The target is ABC-three component system middle component 1, from Gammaproteobacteria.

Target sequence: MLSDFINDAILEHSFVLVEQQYEDYNNLLFYKKELGEFQRYVITISLDEMIDALDVDVIHDKVLNYTPDNLLASPAFSKNTDLIVLLKLDNLANYKKLEEIIFSIEENPYHFKKYVLYYTEDELSFIAGKKFIDIKEILNDHAEFINYKSYPLKPCIYNMVARIFIKIPFLIMPALKKRFDTS

Starting minibinder sequence: MSNLEEYRKMTEEELVKEFQRLLKIAEEVFEKREKRYEENGPNGSEEDKEYRSSMREIGDGLFEVLEVHSQKS

In silico complex, binder last:
Amino acid sequence: MLSDFINDAILEHSFVLVEQQYEDYNNLLFYKKELGEFQRYVITISLDEMIDALDVDVIHDKVLNYTPDNLLASPAFSKNTDLIVLLKLDNLANYKKLEEIIFSIEENPYHFKKYVLYYTEDELSFIAGKKFIDIKEILNDHAEFINYKSYPLKPCIYNMVARIFIKIPFLIMPALKKRFDTS
Amino acid sequence: MSNLEEYRKMTEEELVKEFQRLLKIAEEVFEKREKRYEENGPNGSEEDKEYRSSMREIGDGLFEVLEVHSQKS
């Protein structure tokens, strides 16, 4: 699932999963990372366009209602938080209809910085059993790119990964521990 | 701003290089943001706006390269 791929990437960047108060709600996950005097937070929420309202106030209410009490009590929690909305579309063409709503969610100034990563079930096959580093290596294969063709509205690995690169900043870079080893 | 007219003049090999160039720039923009965050804490609103604008511009380029590449015969 896309959430598993994203969760693995978050953990690779030294975030730690925060214990949830409601174990039966797996669509909303909370992560924290210590940065010296600061704490940084990432929240992932998984939505489906056929089930869930794509409305910034509804999203905010759901996130805040399920936020563990110890995170709510943390100074500057919302200021230090990135919210990643994983939005499953029934068909990639549906993005055209949702484009304005998605943009308004991302540009909304309240509570959290927000990023909406949309995807389709068909696109999940591109990342099945892969880590981000494996996909990045595929994208850097010059011969593979030259032979690749896509059509508008068709799933393709390059389009999906470009969306990930732009929307989810921590997936672009390797884990902090590995970067220290290069000195 | 759209780069479609420029990209349509490129060969497939030039489009691959442009795609890889844009990915590299995205990595650099993100790395700079993360280093600043680690040193100074949360970005201010102006810094966040600049970051988002840069990433949006890079993203537009990536998607336009793919669109033009798909149209090459």
């Amino acid at each position: 699932m896309l959430s598993d791929f994203i969760n693995d990437a978050i953990l690779e960047h030294s975030f730690v999963l925060v214990e949830q108060q409601y174990e039966d709600y797996n669509n909303l996950l909370f992560y924290k990372k210590e940065l010296g005097e600061f704490q940084r937070y990432v929240i992932t929420i998984s939505l489906d366009e056929m089930i869930d309202a794509l409305d910034v106030d509804v999203i905010h209410d759901k996130v805040l209602n399920y936020t563990p009490d110890n995170l709510l009590a943390s100074p500057a929690f919302s200021k230090n938080t990135d919210l990643i909305v994983l939005l499953k579309l029934d068909n990639l063409a549906n993005y055209k209809k949702l484009e304005e709503i998605i943009f308004s969610i991302e540009e909304n100034p309240y509570h959290f910085k927000k990023y909406v990563l949309y995807y389709t079930e068909d696109e999940l096959s591109f990342i099945a059993g892969k880590k981000f580093i494996d996909i990045k290596e595929i994208l850097n294969d010059h011969a593979e790119f030259i032979n690749y063709k896509s059509y508008p509205l068709k799933p393709c690995i390059y389009n999906m990964v470009a969306r990930i690169f732009i929307k989810i900043p921590f997936l672009i870079m390797p884990a902090l521990k590995k970067r220290f080893d290069t000195s | 701003m759209s780069n479609l007219e420029e990209y349509r003049k490129m060969t497939e090999e030039e489009l691959v290089k442009e795609f890889q160039r844009l990915l590299k720039i995205a990595e650099e923009v993100f790395e700079k943001r993360e280093k600043r965050y680690e040193e100074n804490g949360p970005n201010g609103s102006e810094e966040d706006k600049e970051y988002r604008s840069s990433m949006r511009e890079i993203g537009d380029g990536l998607f336009e390269v793919l669109e033009v590449h798909s149209q090459k015969s």

All structures and binding effects described here are model predictions, and experiments might show otherwise.

The first step applies V16F/F30N to the binder's second helix, and the result is expected to be a stronger binder. V16 lies against target H142 and F145, and the larger F16 extends this contact to N140 and D141. N30 keeps the contact with target P169, leaves M173 and uses its amide to hydrogen bond to the F170 backbone. Either substitution could account for the gain, and both enter the template, the design on which the next step builds.

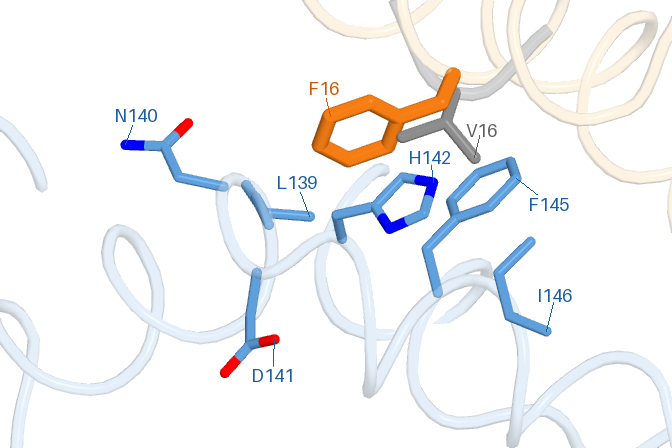
V16F near target N140, D141, H142 and F145, with the old side chain in gray, the new one in orange and target residues in blue. Only one of the repeated predictions is pictured each time, with dashes for its possible hydrogen bonds; a bond that most other predictions lack is treated as absent in the text.

With E38L, predicted binding is essentially unchanged. E38, in helix 2, only grazes target L35 and F180, whereas leucine rests against L35. This added hydrophobic contact seems to matter little, and the template keeps E38.

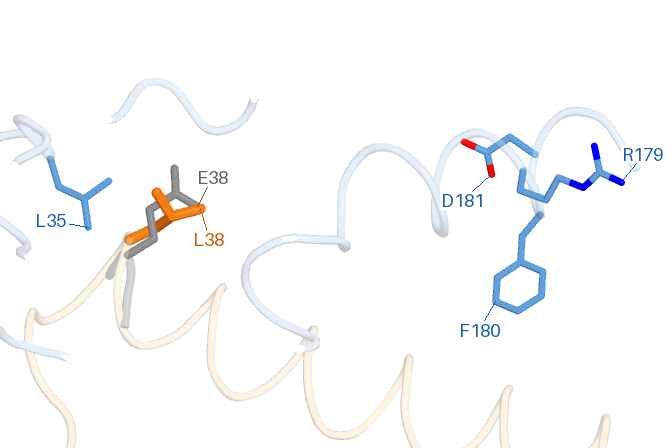
E38L with target L35 and F180.

R56K/L62R, in helix 3, is expected to give a weaker binder and is not retained. R56 touches target F103 and forms a salt bridge with E107, but the shorter lysine finds no stable partner. R62 puts a charge against nonpolar target A162 and I166, where leucine contacted I166. Both changes could plausibly contribute.

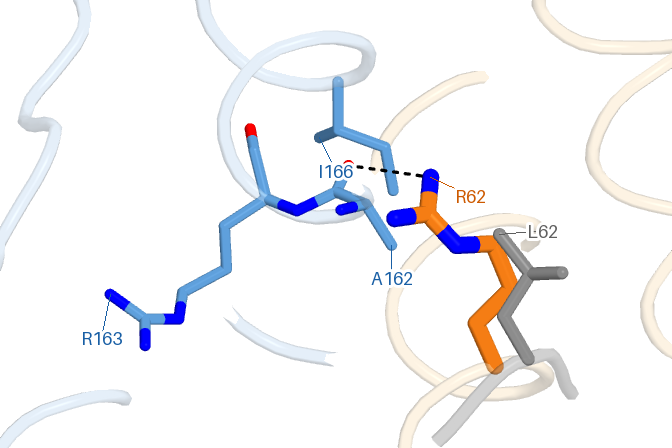
L62R with target A162, R163 and I166.

E34W is expected to make the binder weaker, so E34 stays. This helix 2 glutamate pairs with target R40 and lies against F170. Tryptophan keeps F170 and reaches target H13 and I172, but the extra contact apparently does not make up for the lost salt bridge.

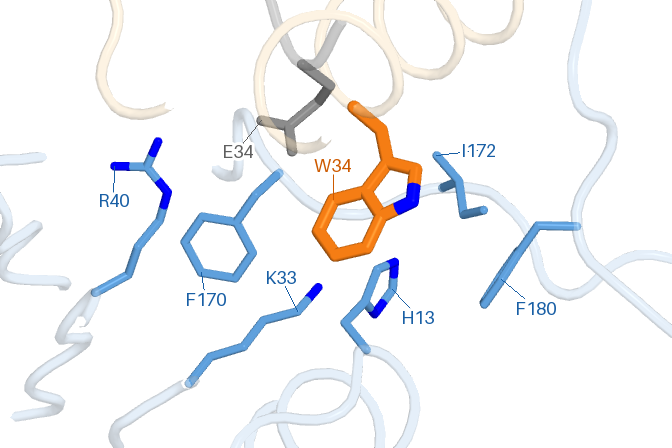
E34W with target H13, R40, F170 and I172.

N30Y yields what is expected to be a weaker binder and is discarded. Tyrosine covers target P169, F170 and M173 much as the original phenylalanine did, while the hydrogen bond to the F170 backbone disappears. Nearby, binder R33 and Y37 lose hydrogen bonds to target Y115 and the N80 backbone. A small polar residue seems to suit this loop better than a ring that disturbs its neighbors.

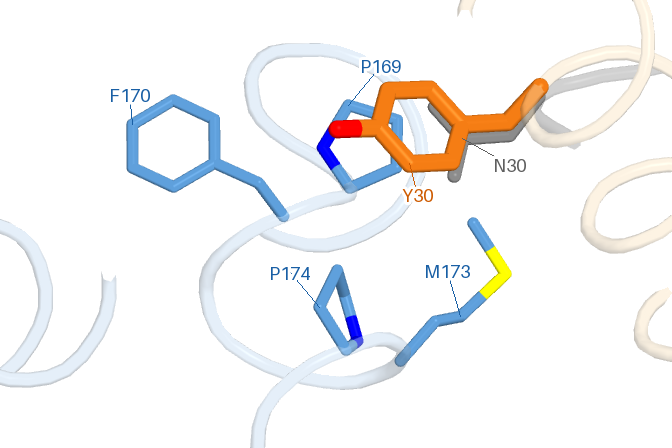
N30Y with target P169, F170 and M173.

The E34M/Y37F variant is expected to be a weaker binder than the template, which stands. Methionine still touches target R40 and F170 but cannot form a salt bridge. F37, one helical turn further on, remains against target L35 and R40 but lacks the hydroxyl that bonded to the N80 backbone. The lost polar interactions probably explain the decline, although their shares cannot be separated.

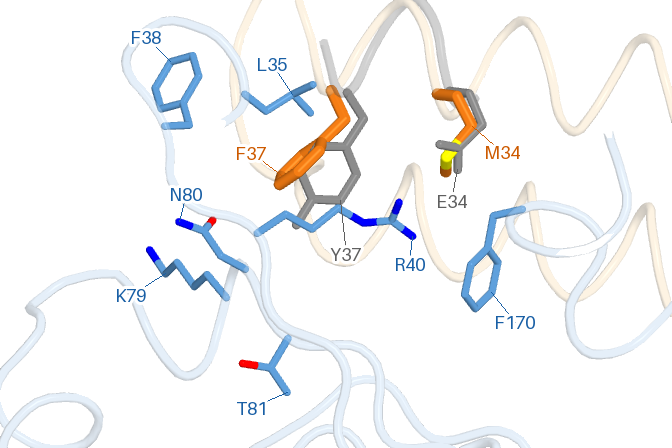
E34M/Y37F with target L35, R40, N80 and F170.

E38D/R52F leaves predicted affinity about the same and is not carried forward. Aspartate at 38 is as peripheral as glutamate. In helix 3, R52 hydrogen bonds to the backbone of target E106 and K114, whereas phenylalanine lies against Y115. The aromatic contact may compensate for those bonds.

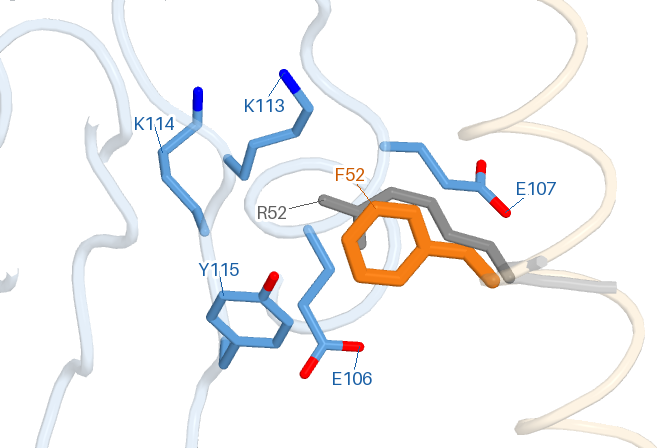
R52F with target E106, K114 and Y115.

For R52Q/M55L, a weaker binder is expected, and the template is kept. Q52 also exchanges the backbone hydrogen bonds for contact with target Y115. M55 reaches target I166 and P169, which the shorter, branched leucine hardly meets, and binder N30 and Y37 lose their bonds to the target backbone. Since the variant lacking R52 in the previous step holds up, poorer packing at 55 is a reasonable suspect, but it is not tested alone.

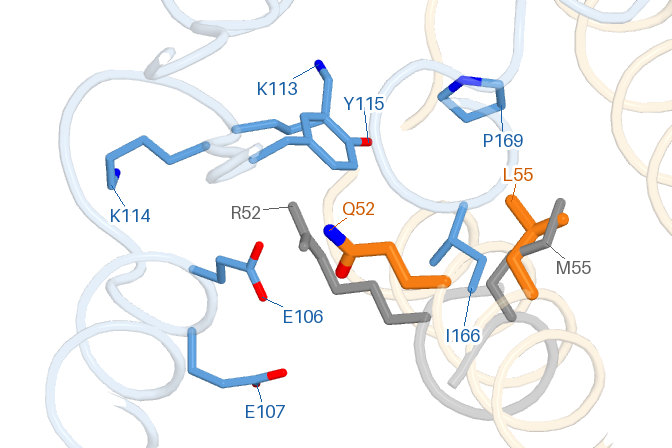
R52Q/M55L with target E106, K114, Y115, I166 and P169.

D48H is expected to produce a stronger binder and becomes part of the template. D48, in helix 3, touches target K113 without a salt bridge. Histidine keeps that contact, adds Y115 and hydrogen bonds to the E106 backbone, while binder S45 and K49 meet target P109 and E107. A polar ring appears to fill this site better, despite the loss of hydrogen bonds from binder N30 and R52.

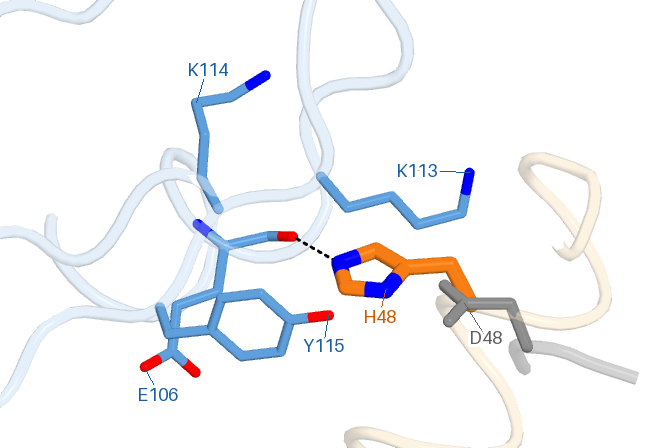
D48H with target E106, K113 and Y115.

F16W/R56N is expected to be neither a stronger nor a weaker binder, and is set aside. Tryptophan contacts the same target residues as phenylalanine. N56 stays against target F103 and replaces the E107 salt bridge with hydrogen bonds to E106 and K167, which suggests that position 56 need not be charged.

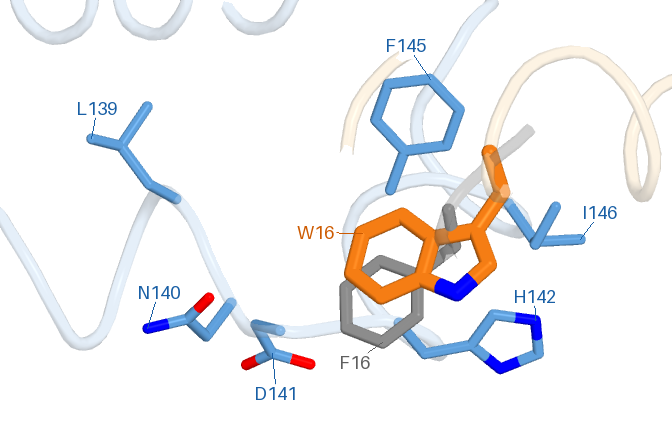
F16W with target N140, D141, H142 and F145.

After L62Y, the design is expected to be a weaker binder, so leucine remains. Tyrosine meets the same target residues, A162 and I166, but further along the binder S45, H48 and K49 lose interactions gained with D48H. The bulkier side chain may shift helix 3, a cost that new contacts at binder N30 do not appear to offset.

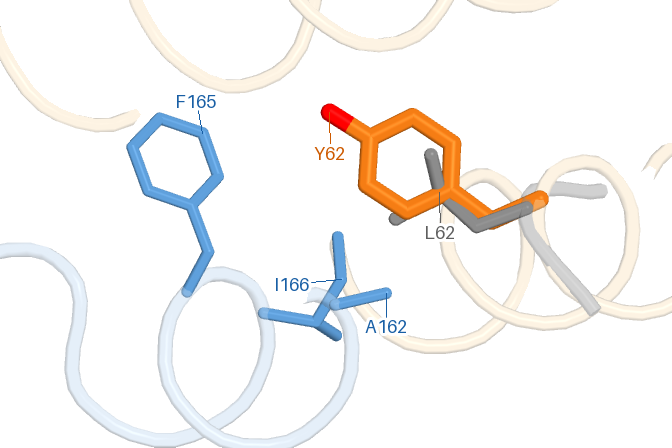
L62Y with target A162, F165 and I166.

Y37G/H48Y is expected to result in a weaker binder and is dropped. Glycine abandons the contacts of Y37 with target L35, R40 and the N80 backbone, and generally destabilizes helices. Y48 still lies against target K113 and Y115, hydrogen bonding to Y115 instead of the E106 backbone. Removal of the Y37 side chain is the likelier cause, though the pairing leaves this open.

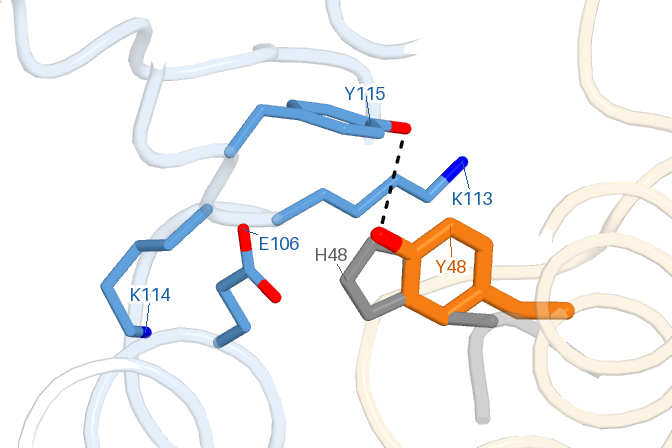
H48Y with target E106, K113 and Y115.

No appreciable change in predicted binding follows from F16Y/N43K, and neither substitution is kept. Y16 stays against target H142 and F145 and hydrogen bonds to the N140 backbone, in place of packing against N140 and D141. Binder residue 43, in the loop between helices 2 and 3, bonds to target K113 through its own backbone, which lysine does as readily as asparagine.

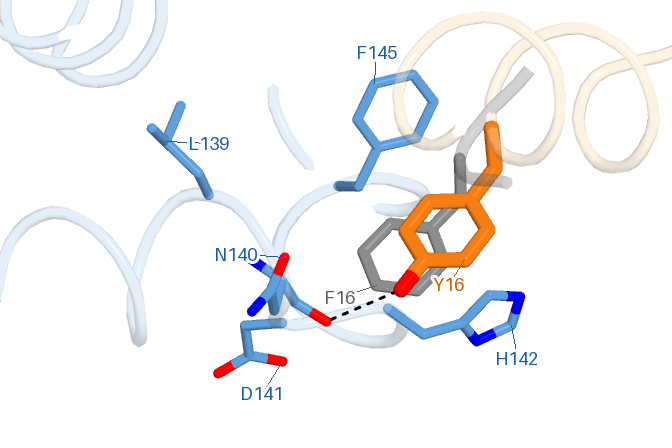
F16Y with target N140, H142 and F145.

L15M makes little difference to expected affinity and is not adopted. Both side chains merely brush target F145, placing this helix 2 position at the margin of the interface.

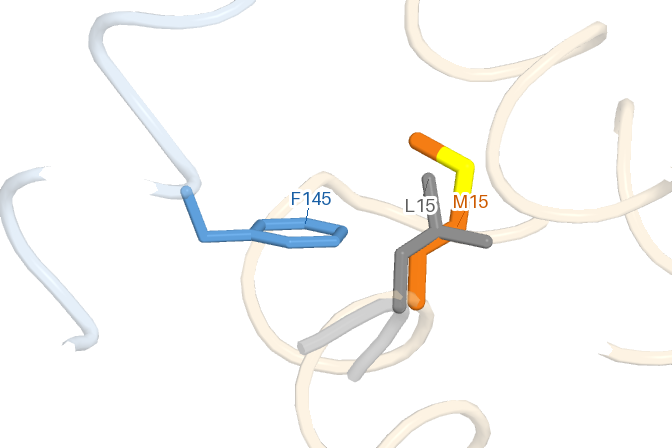
L15M with target F145.

With H69L, near the end of helix 3, the design is expected to be a stronger binder, and it becomes the template. Histidine hydrogen bonds to the backbone of target F145 and touches F145, I146 and K149. Leucine gives up the bond and settles against F145 and Y148, whose rings plausibly prefer a nonpolar partner. New salt bridges from binder E34 to target K33 and from binder R52 to target E107 may also help.

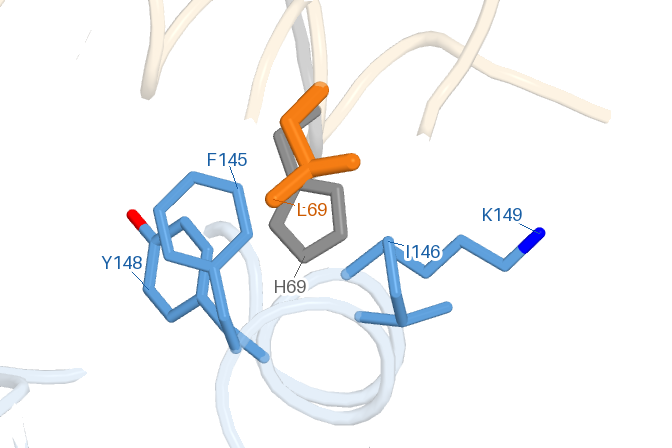
H69L with target F145, I146, Y148 and K149.

The R33Y design is expected to be a weaker binder and is not retained. Although R33, in helix 2, sits near the like charge of target R40, it forms a salt bridge with D82 and hydrogen bonds to Y115 and the P169 backbone. Tyrosine makes only glancing contact with target K113 and Y115. The arginine's polar network apparently outweighs any repulsion.

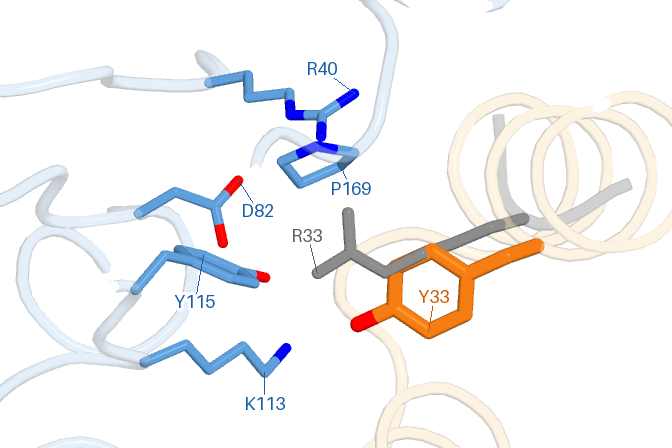
R33Y with target R40, D82, Y115 and P169.

The best design carries V16F/F30N/D48H/H69L. It is expected to be a much stronger binder than the starting design, and its interface is predicted with confidence.

Final sequence: MSNLEEYRKMTEEELFKEFQRLLKIAEEVNEKREKRYEENGPNGSEEHKEYRSSMREIGDGLFEVLEVLSQKS

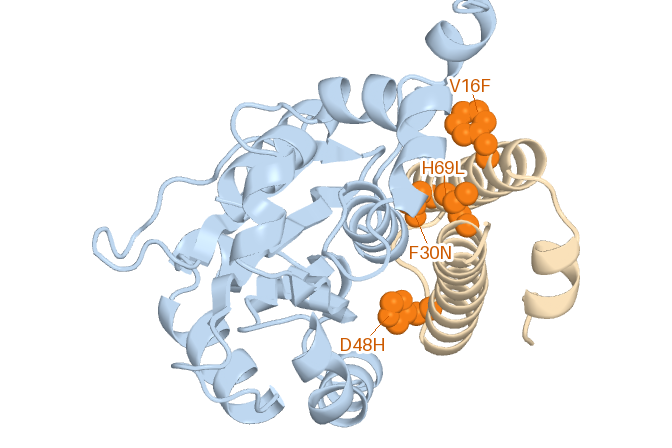
The final complex, with the target in pale blue, the binder in pale orange and side chains that differ from the start as orange spheres.

Against this target, the predictions favor nonpolar side chains along the helical surface that includes F145, Y148, Y158, A162 and I166. Binder F16, F19, L23, M55, L62, F63, L66 and L69 cover this region. Phenylalanine, tryptophan and tyrosine all appear acceptable at 16, leucine is preferred to histidine at 69, and variants with a large or charged residue at 62 or leucine at 55 fare worse.

Around the target's P169 loop and neighboring strands, the predictions favor specific polar groups on the binder: a small amide at 30 for the loop backbone, arginine at 33 for target D82, glutamate at 34 for target R40 and K33, tyrosine at 37 for target N80, and histidine at 48 against target K113 and Y115. Binder positions 15, 38 and 43 seem tolerant but offer no predicted gain. The main thing to avoid is trading the polar interactions at 30, 33, 34 or 37 for aromatic bulk or nonpolar contact alone.